The target is the bacterial UPF0235 protein JGI4_00381.

Target sequence: MRIFVKVKPNAKVEKVEKIDEVHFVVSVKAPPVEGKANEALIKLLSDYFNIPKGNIKIVSGLSSKSKIVEILKT

Starting minibinder sequence: SRVARILAGLLRMLEAQGEDEFSEEFMRKIREAEEALKEGEEKVIEILREALKEASKEERREFLETLFAQTGGNRERFRRLARRFLGQ

The two are predicted to dock like this:
């Protein structure tokens, strides 16, 4: 399953907001340094979907804030 | 339609970012465009085109990045839609 995520870095509160079945806005406290924001994104989505981090892959080719994320559910 | 679904997703994502990323004036246009979804995709595009003319470089970048994501990263679809917003 692929979802579209807009990342808000430097947030005061971390949260996952579902816009619809495939669109999400994710607020992370991590700075906009891509590696750190990406790690925080994966952790929050892992907790939100209740799946292992290894089942979440950030697809490259988008901007630093707009991500396509692949969710590997069995 | 596919375009209407993309526009709805775009507007919802932009609105969720709120005034943290966009000026109050830009957000007013976003909300106006969301109301215009009932009237058809061409009206929505017209409102957003007007909003983009007055947008800052950063607001325009955020808009285009969000649009690209809504196309599923489809470069052809993105370029076709972006031309309608930017007058190209």
């Amino acid at each position: 399953m692929r979802i579209f995520v807009k990342v808000k870095p430097n947030a005061k509160v971390e949260k996952v907001e579902k816009i619809d079945e495939v669109h999400f806005v994710v607020s992370v406290k991590a700075p906009p340094v891509e590696g750190k924001a990406n790690e925080a994104l994966i952790k929050l989505l892992s907790d939100y979907f209740n799946i292992p981090k290894g089942n979440i892959k950030i697809v490259s080719g988008l901007s630093s804030k707009s991500k396509i994320v692949e969710i590997l559910k069995t | 339609s596919r375009v209407a679904r993309i526009l709805a997703g775009l507007l919802r994502m932009l609105e969720a970012q709120g005034e943290d990323e966009f000026s109050e004036e830009f957000m007013r246009k976003i909300r106006e465009a969301e109301e215009a979804l009932k009237e058809g995709e061409e009206k929505v595009i017209e409102i957003l085109r007007e909003a983009l003319k007055e947008a800052s470089k950063e607001e325009r970048r955020e808009f285009l990045e969000t649009l690209f994501a809504q196309t599923g990263g489809n470069r052809e679809r993105f370029r076709r839609l972006a031309r309608r917003f930017l007058g190209q």

All structures and outcomes here are computed predictions of the binding interface, not measurements.

## Variant 1

With the starting design as the reference, what does F68D in binder helix 4 do?

Predicted binding is about the same, so the reference stays. Neither design can be placed reliably on the target, leaving no contacts by which to judge the swap of an aromatic ring for a small acid.

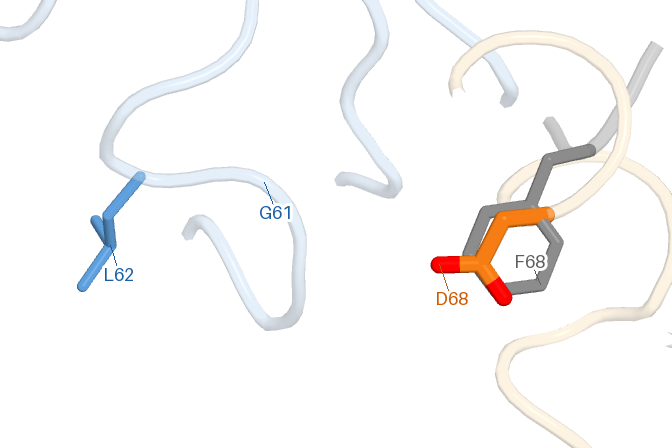
F68D beside target Gly61 and Leu62, with the old side chain in gray, the new one in orange and target residues in blue. Here and below, any dashes link polar atoms that lie close in one sampled model; the text counts only contacts that most of the models share.

## Variant 2

How does the design respond to A16I in binder helix 1?

It is predicted to bind worse, and the mutation is dropped. Isoleucine adds branched hydrophobic bulk, but the binding mode is uncertain before and after, so the cause is unclear.

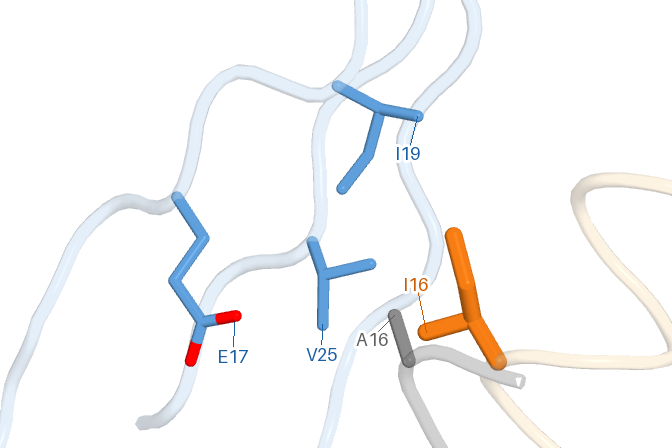
A16I with target Glu17, Ile19 and Val25.

## Variant 3

What follows when E62V removes a negative charge from binder helix 4?

The variant is expected to be a weaker binder and is set aside. The acid may be useful here, though neither design docks clearly enough to show a partner for it.

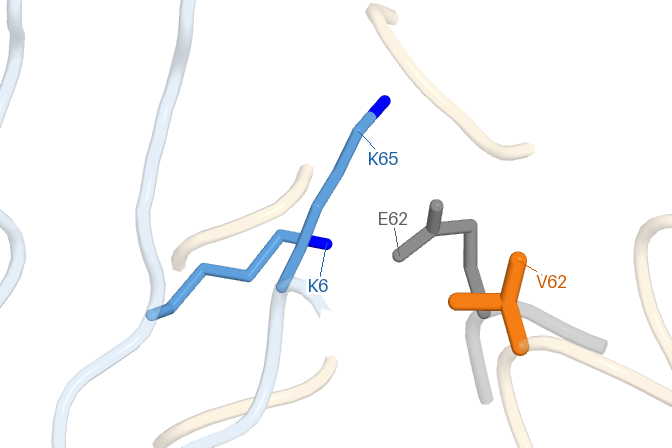
E62V with target Lys6 and Lys65.

## Variant 4

How does R12I+A16E+E62N+E65L, spanning binder helices 1 and 4, compare with the reference?

It is disfavored by the calculation, and the reference stands. Helix 1 loses a positive charge and gains a negative one, while helix 4 trades acids for neutral side chains. The binder's placement remains unresolved, and no single mutation can be blamed.

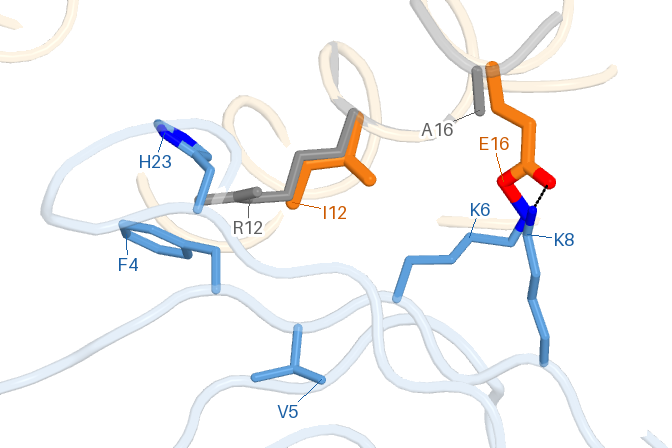
A16E and R12I near target Phe4, Val5, Lys6, Lys8 and His23, with the old binder laid onto the new pose.

## Variant 5

What is the effect of A69Y in binder helix 4?

The variant is predicted to bind more weakly, so alanine stays. A phenol ring may need more room than this position offers, but there is no dependable model of the complex to confirm that.

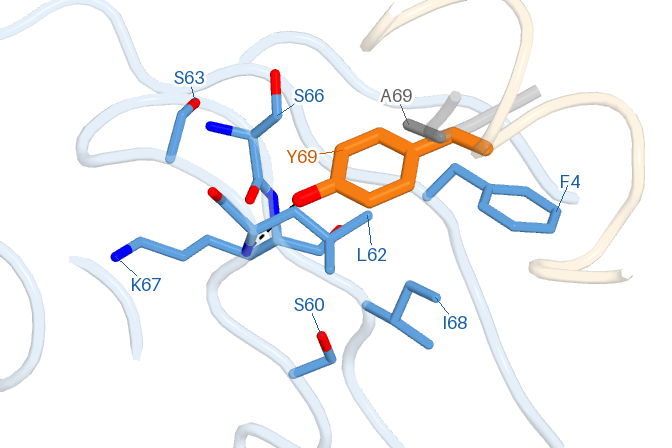
A69Y with target Phe4, Ser60, Ser66, Lys67 and Ile68.

## Variant 6

What happens with A16V in binder helix 1?

Predicted binding is essentially unchanged, and the mutation is not kept. The binder does now take a defined position, with its Val16 against target Glu17, Ile19 and Val25. A small hydrophobic side chain suits that partly nonpolar patch, yet these contacts bring no overall advantage.

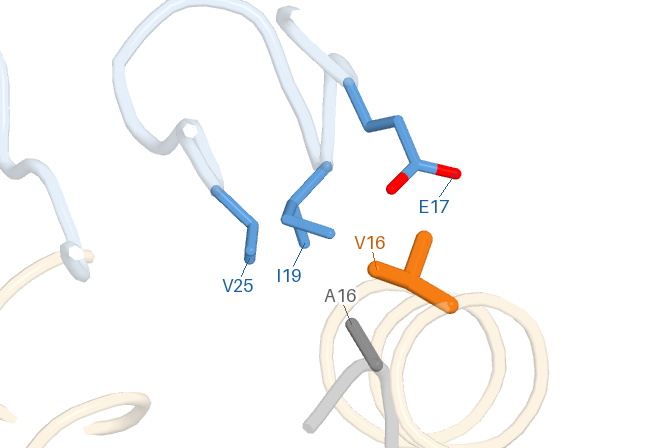
A16V with target Glu17, Ile19 and Val25.

## Variant 7

How does E62R+G73S, in binder helix 4 and the following loop, fare?

It is predicted to bind worse and is discarded. Neither design has a trustworthy placement. Like the valine and asparagine tried earlier, arginine removes the acid at binder position 62, which suggests that the charge matters, although losing the flexible glycine could also contribute.

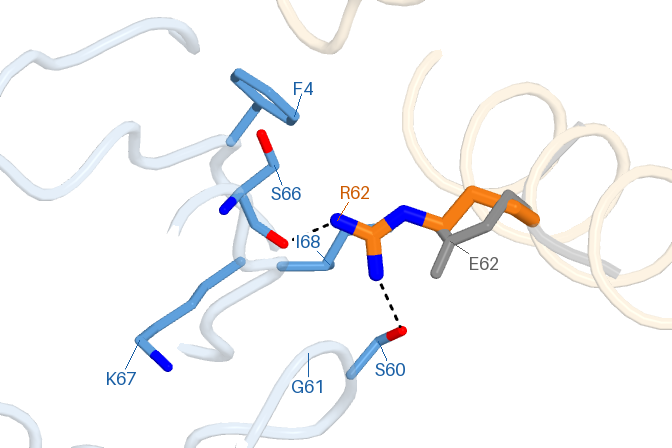
E62R near target Phe4, Ser60, Ser66 and Ile68, with the old binder laid onto the new pose.

## Variant 8

What comes of Q17E+E62D, which adds an acid to binder helix 1 and shortens one in helix 4?

The variant is predicted to bind better and becomes the reference. Where the starting design has no settled binding mode, binder Glu17 and Asp62 now both form salt bridges with target Lys6, and Glu17 also lies against its side chain. Acids converging on this strand lysine plausibly anchor both helices, though this comparison cannot divide the credit between the mutations.

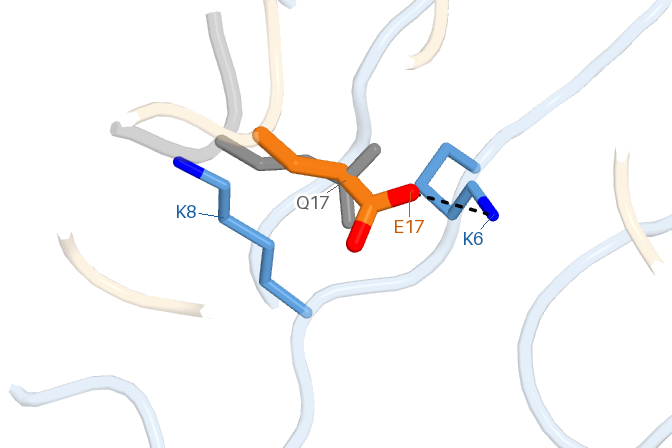
Q17E with target Lys6 and Lys8.

## Variant 9

What does shortening an acid in binder helix 1 with E21D do?

The variant is expected to be a much weaker binder, so glutamate stays. In the reference, binder Glu21 forms a salt bridge with Lys65 in a target loop. With aspartate, the whole binder loses its defined placement. Since the charge is the same, the likely issue is shorter reach, perhaps along with aspartate's lower preference for helices.

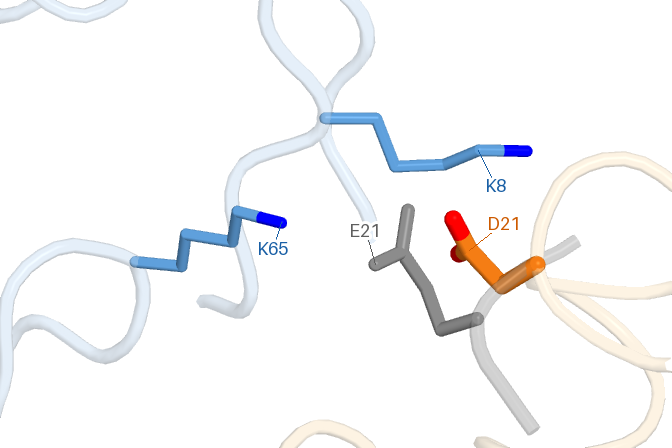
E21D with target Lys8 and Lys65.

## Variant 10

How does Q70E, an amide-to-acid swap in binder helix 4, affect the design?

It is favored by the calculation and gives the new reference. Binder Gln70 rests against target Phe4 and hydrogen bonds to target His23. Glu70 keeps both interactions and also packs against the histidine, whose ring is a reasonable partner for a carboxylate.

The benefit may partly arise elsewhere. Binder Glu17 gains a backbone hydrogen bond with target Lys8, binder Asp62 a salt bridge with target Lys65, and binder Glu65 a hydrogen bond with target Ser64. Meanwhile, binder Glu65 and Phe68 lose their packing against target Ser63 and Leu62, respectively.

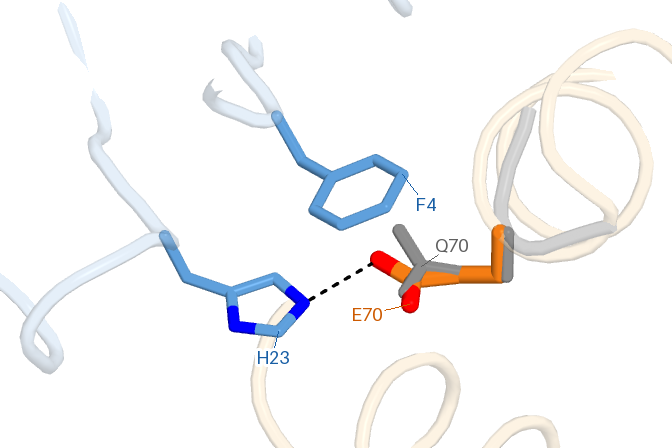
Q70E with target Phe4 and His23.

## Variant 11

What happens when E17Q returns glutamine to binder helix 1?

The variant is predicted to bind more weakly, and glutamate is retained. Binder Gln17 preserves the packing against target Lys6 and the backbone hydrogen bond with target Lys8, but the salt bridge to Lys6 becomes a hydrogen bond. Binder Asp62 also loses its bridge to target Lys65. The two side chains are nearly the same size, which points to the charge as the useful feature.

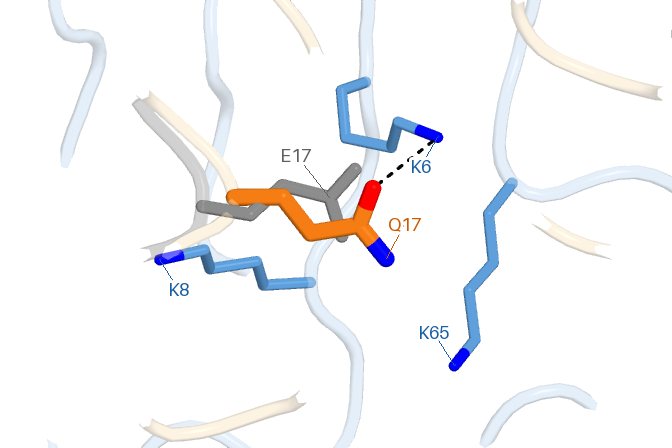
E17Q with target Lys6, Lys8 and Lys65.

## Variant 12

What is the result of D62E+T66V+E70F+R80E in binder helices 4 and 5?

It is predicted to bind far worse, and none of the mutations is kept. Binder Glu62 still pairs with target Lys6 and Lys65. Binder Val66 still touches Lys6 but, lacking threonine's hydroxyl, loses the hydrogen bonds to target Lys6 and Ser66. Binder Phe70 stays against target His23, now with a backbone hydrogen bond, and loses contact with target Phe4. Binder position 80 has no lasting contact either way.

Helix 1 contacts shift too: binder Arg12, for example, trades its salt bridge with target Asp20 for a hydrogen bond to the backbone of target Ile19. Lost polar interactions may explain the decline, but no mutation is isolated.

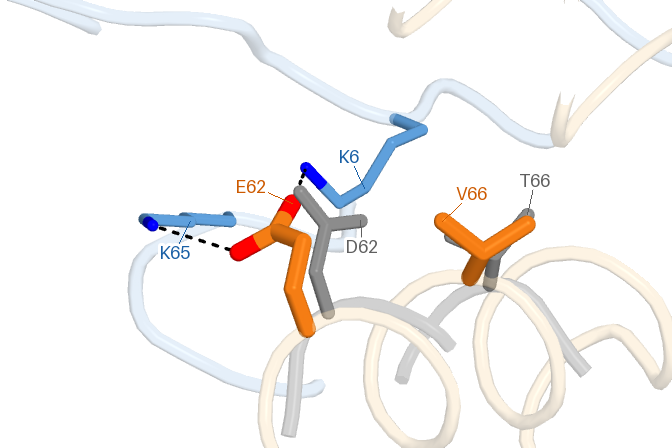
D62E and T66V near target Lys6 and Lys65, with the old binder laid onto the new pose.

## Variant 13

How does A69W in binder helix 4 compare with the reference?

It is strongly disfavored by the calculation and is dropped. Binder Ala69 touches only target Ser66, whereas Trp69 spreads over target Phe4, Ser60, Ser66 and Ile68 and hydrogen bonds to the Ser66 backbone. However, binder Thr66 loses its hydrogen bond to target Ser66, and binder Met13 and Glu70 lose their packing against target Val5 and Phe4, respectively. The large ring probably disturbs the surrounding fit, which would also account for the tyrosine result.

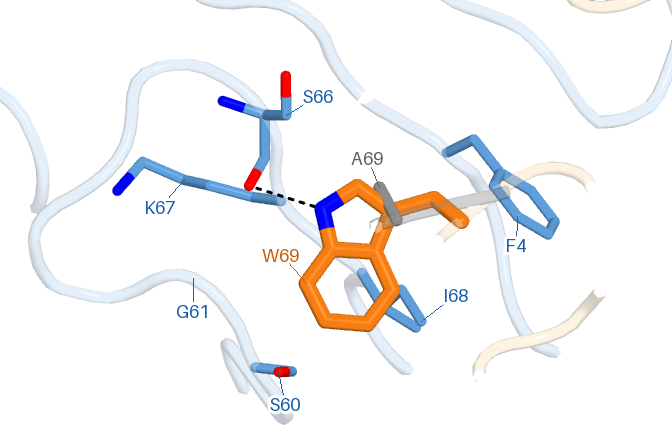
A69W with target Phe4, Ser60, Ser66 and Ile68.

## Variant 14

What does K53R+A69V+G73A+R77L, running from binder helix 3 to helix 5, do?

The variant is predicted to bind more tightly, and all four mutations enter the reference. Binder Val69 extends alanine's contact with target Ser66 to target Phe4, Lys67 and Ile68, while binder Glu70 loses contact with Phe4. In the binder loop, Ala73 grazes target Ser60 and Ile68, where glycine only brushes Ile68. Binder positions 53 and 77 make no persistent target contact before or after. The valine's packing is the most visible change, but effects within the binder could matter as much.

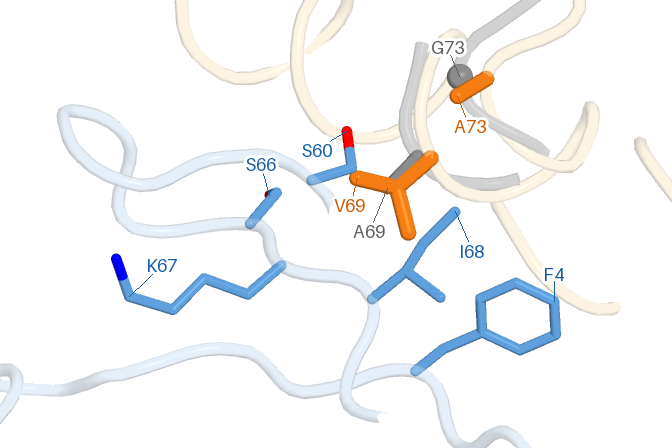
A69V and G73A with target Phe4, Ser60, Ser66, Lys67 and Ile68.

## Variant 15

How does the design respond to M13L+E17Q+V69P+E70I in binder helices 1 and 4?

It is expected to be a far weaker binder, so the reference holds. In the reference, binder Met13 lies against target Val5, Lys6 and His23, binder Glu17 pairs with Lys6, binder Val69 covers the strand around target Ser66, and binder Glu70 hydrogen bonds to His23. The variant can no longer be positioned reliably. E17Q is unfavorable alone and proline tends to disrupt helices, but each mutation's share is unknown.

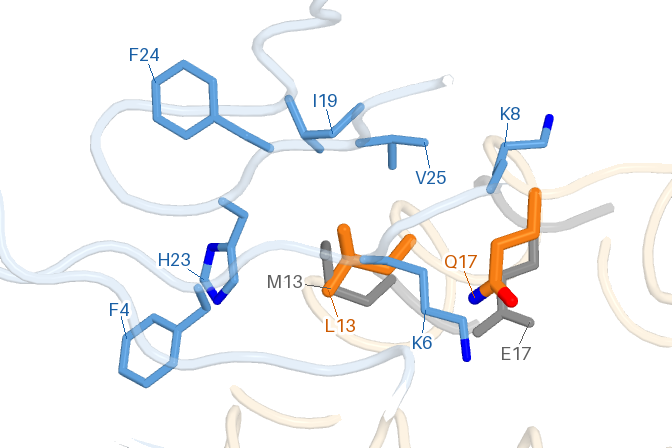
M13L and E17Q with target Phe4, Lys6, Lys8, His23 and Val25.

## Variant 16

What follows from F85V in binder helix 5?

The variant is expected to be a stronger binder and becomes the reference. Neither side chain at this position stays in contact with the target, although binder Glu17 gains a salt bridge with target Lys65. The smaller residue may alter how the binder's helices settle together, but direct contacts do not explain the result.

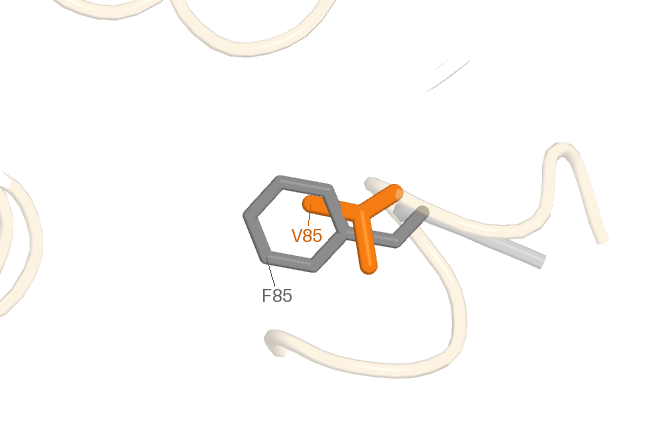
F85V, with no target residue close enough to be drawn.

## Variant 17

What happens when V69A puts alanine back in binder helix 4?

The variant is predicted to bind about as well, and the reference keeps valine. Binder Ala69 retains contact with target Ser66 but gives up target Lys67 and Ile68. Binder Glu70 regains contact with target Phe4, while binder Asp20 loses its salt bridge to target Lys8. Valine's extra packing thus seems dispensable here, a caution against crediting it alone for variant 14.

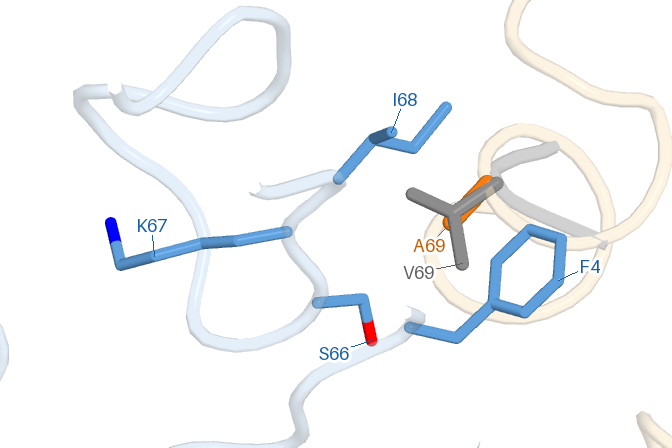
V69A with target Phe4, Ser66, Lys67 and Ile68.

## Variant 18

How does G9N+D20H+D62E+E65K in binder helices 1 and 4 fare?

It is predicted to bind much more weakly and is not adopted. In the reference, binder Gly9 just skims target His23, binder Asp20 pairs with target Lys8, binder Asp62 bridges target Lys6 and Lys65, and binder Glu65 hydrogen bonds to target Ser64. The variant has no well-defined binding mode. Removing acids and adding a lysine opposite a lysine-rich surface probably spoils the charge match, though the mutations cannot be judged separately.

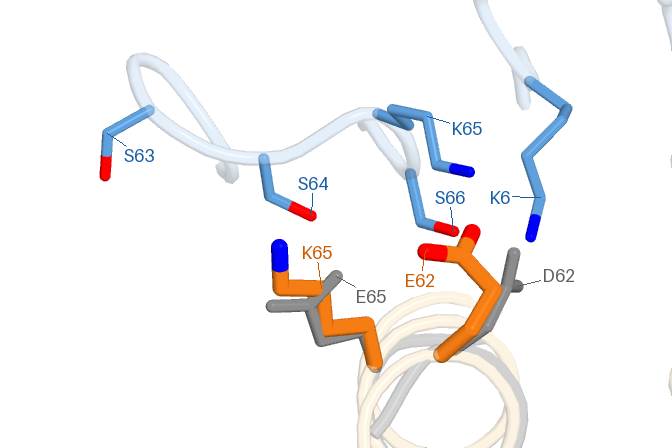
D62E and E65K near target Lys6, Ser64 and Lys65, with the variant laid onto the earlier design's pose.

## What the predictions favor

The best design is variant 16, which is predicted to bind far better than the start and has a confidently modelled interface. It carries Q17E+K53R+E62D+A69V+Q70E+G73A+R77L+F85V.

Final sequence: SRVARILAGLLRMLEAEGEDEFSEEFMRKIREAEEALKEGEEKVIEILREALREASKEERRDFLETLFVETGANRELFRRLARRVLGQ

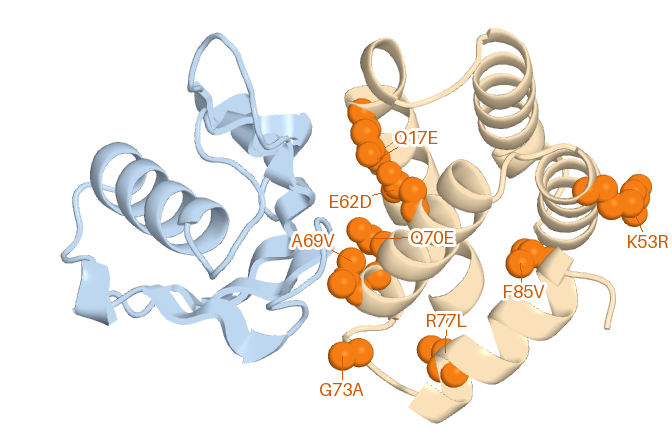
The final complex, with the target in pale blue, the binder in pale orange and side chains that differ from the start as orange spheres.

Above all, the predictions favor acids on binder helices 1 and 4 facing the target's lysines. Binder Glu17 and Asp62 each pair with target Lys6 and Lys65, binder Asp20 with target Lys8, and binder Glu21 with target Lys65. Both charge and length appear to matter, since glutamate is preferred over glutamine at binder position 17 and over aspartate at position 21.

Around these acids, the favored design uses polar side chains for hydrogen bonds: binder Glu65 to target Ser64, binder Thr66 to target Lys6 and Ser66, and binder Glu70 to target His23. Packing comes from binder Met13 against target Val5, Lys6, His23 and Val25, and from binder Ala16 and Arg12 against target Ile19, with Arg12 also bridging to target Asp20. Small residues, alanine or valine, suit binder positions 16 and 69.

The calculations argue against aromatic bulk at binder position 69, isoleucine at 16, and neutralizing or reversing the acids that face the lysines. A residue with more contacts need not improve predicted binding, while a change away from the interface, such as F85V, can.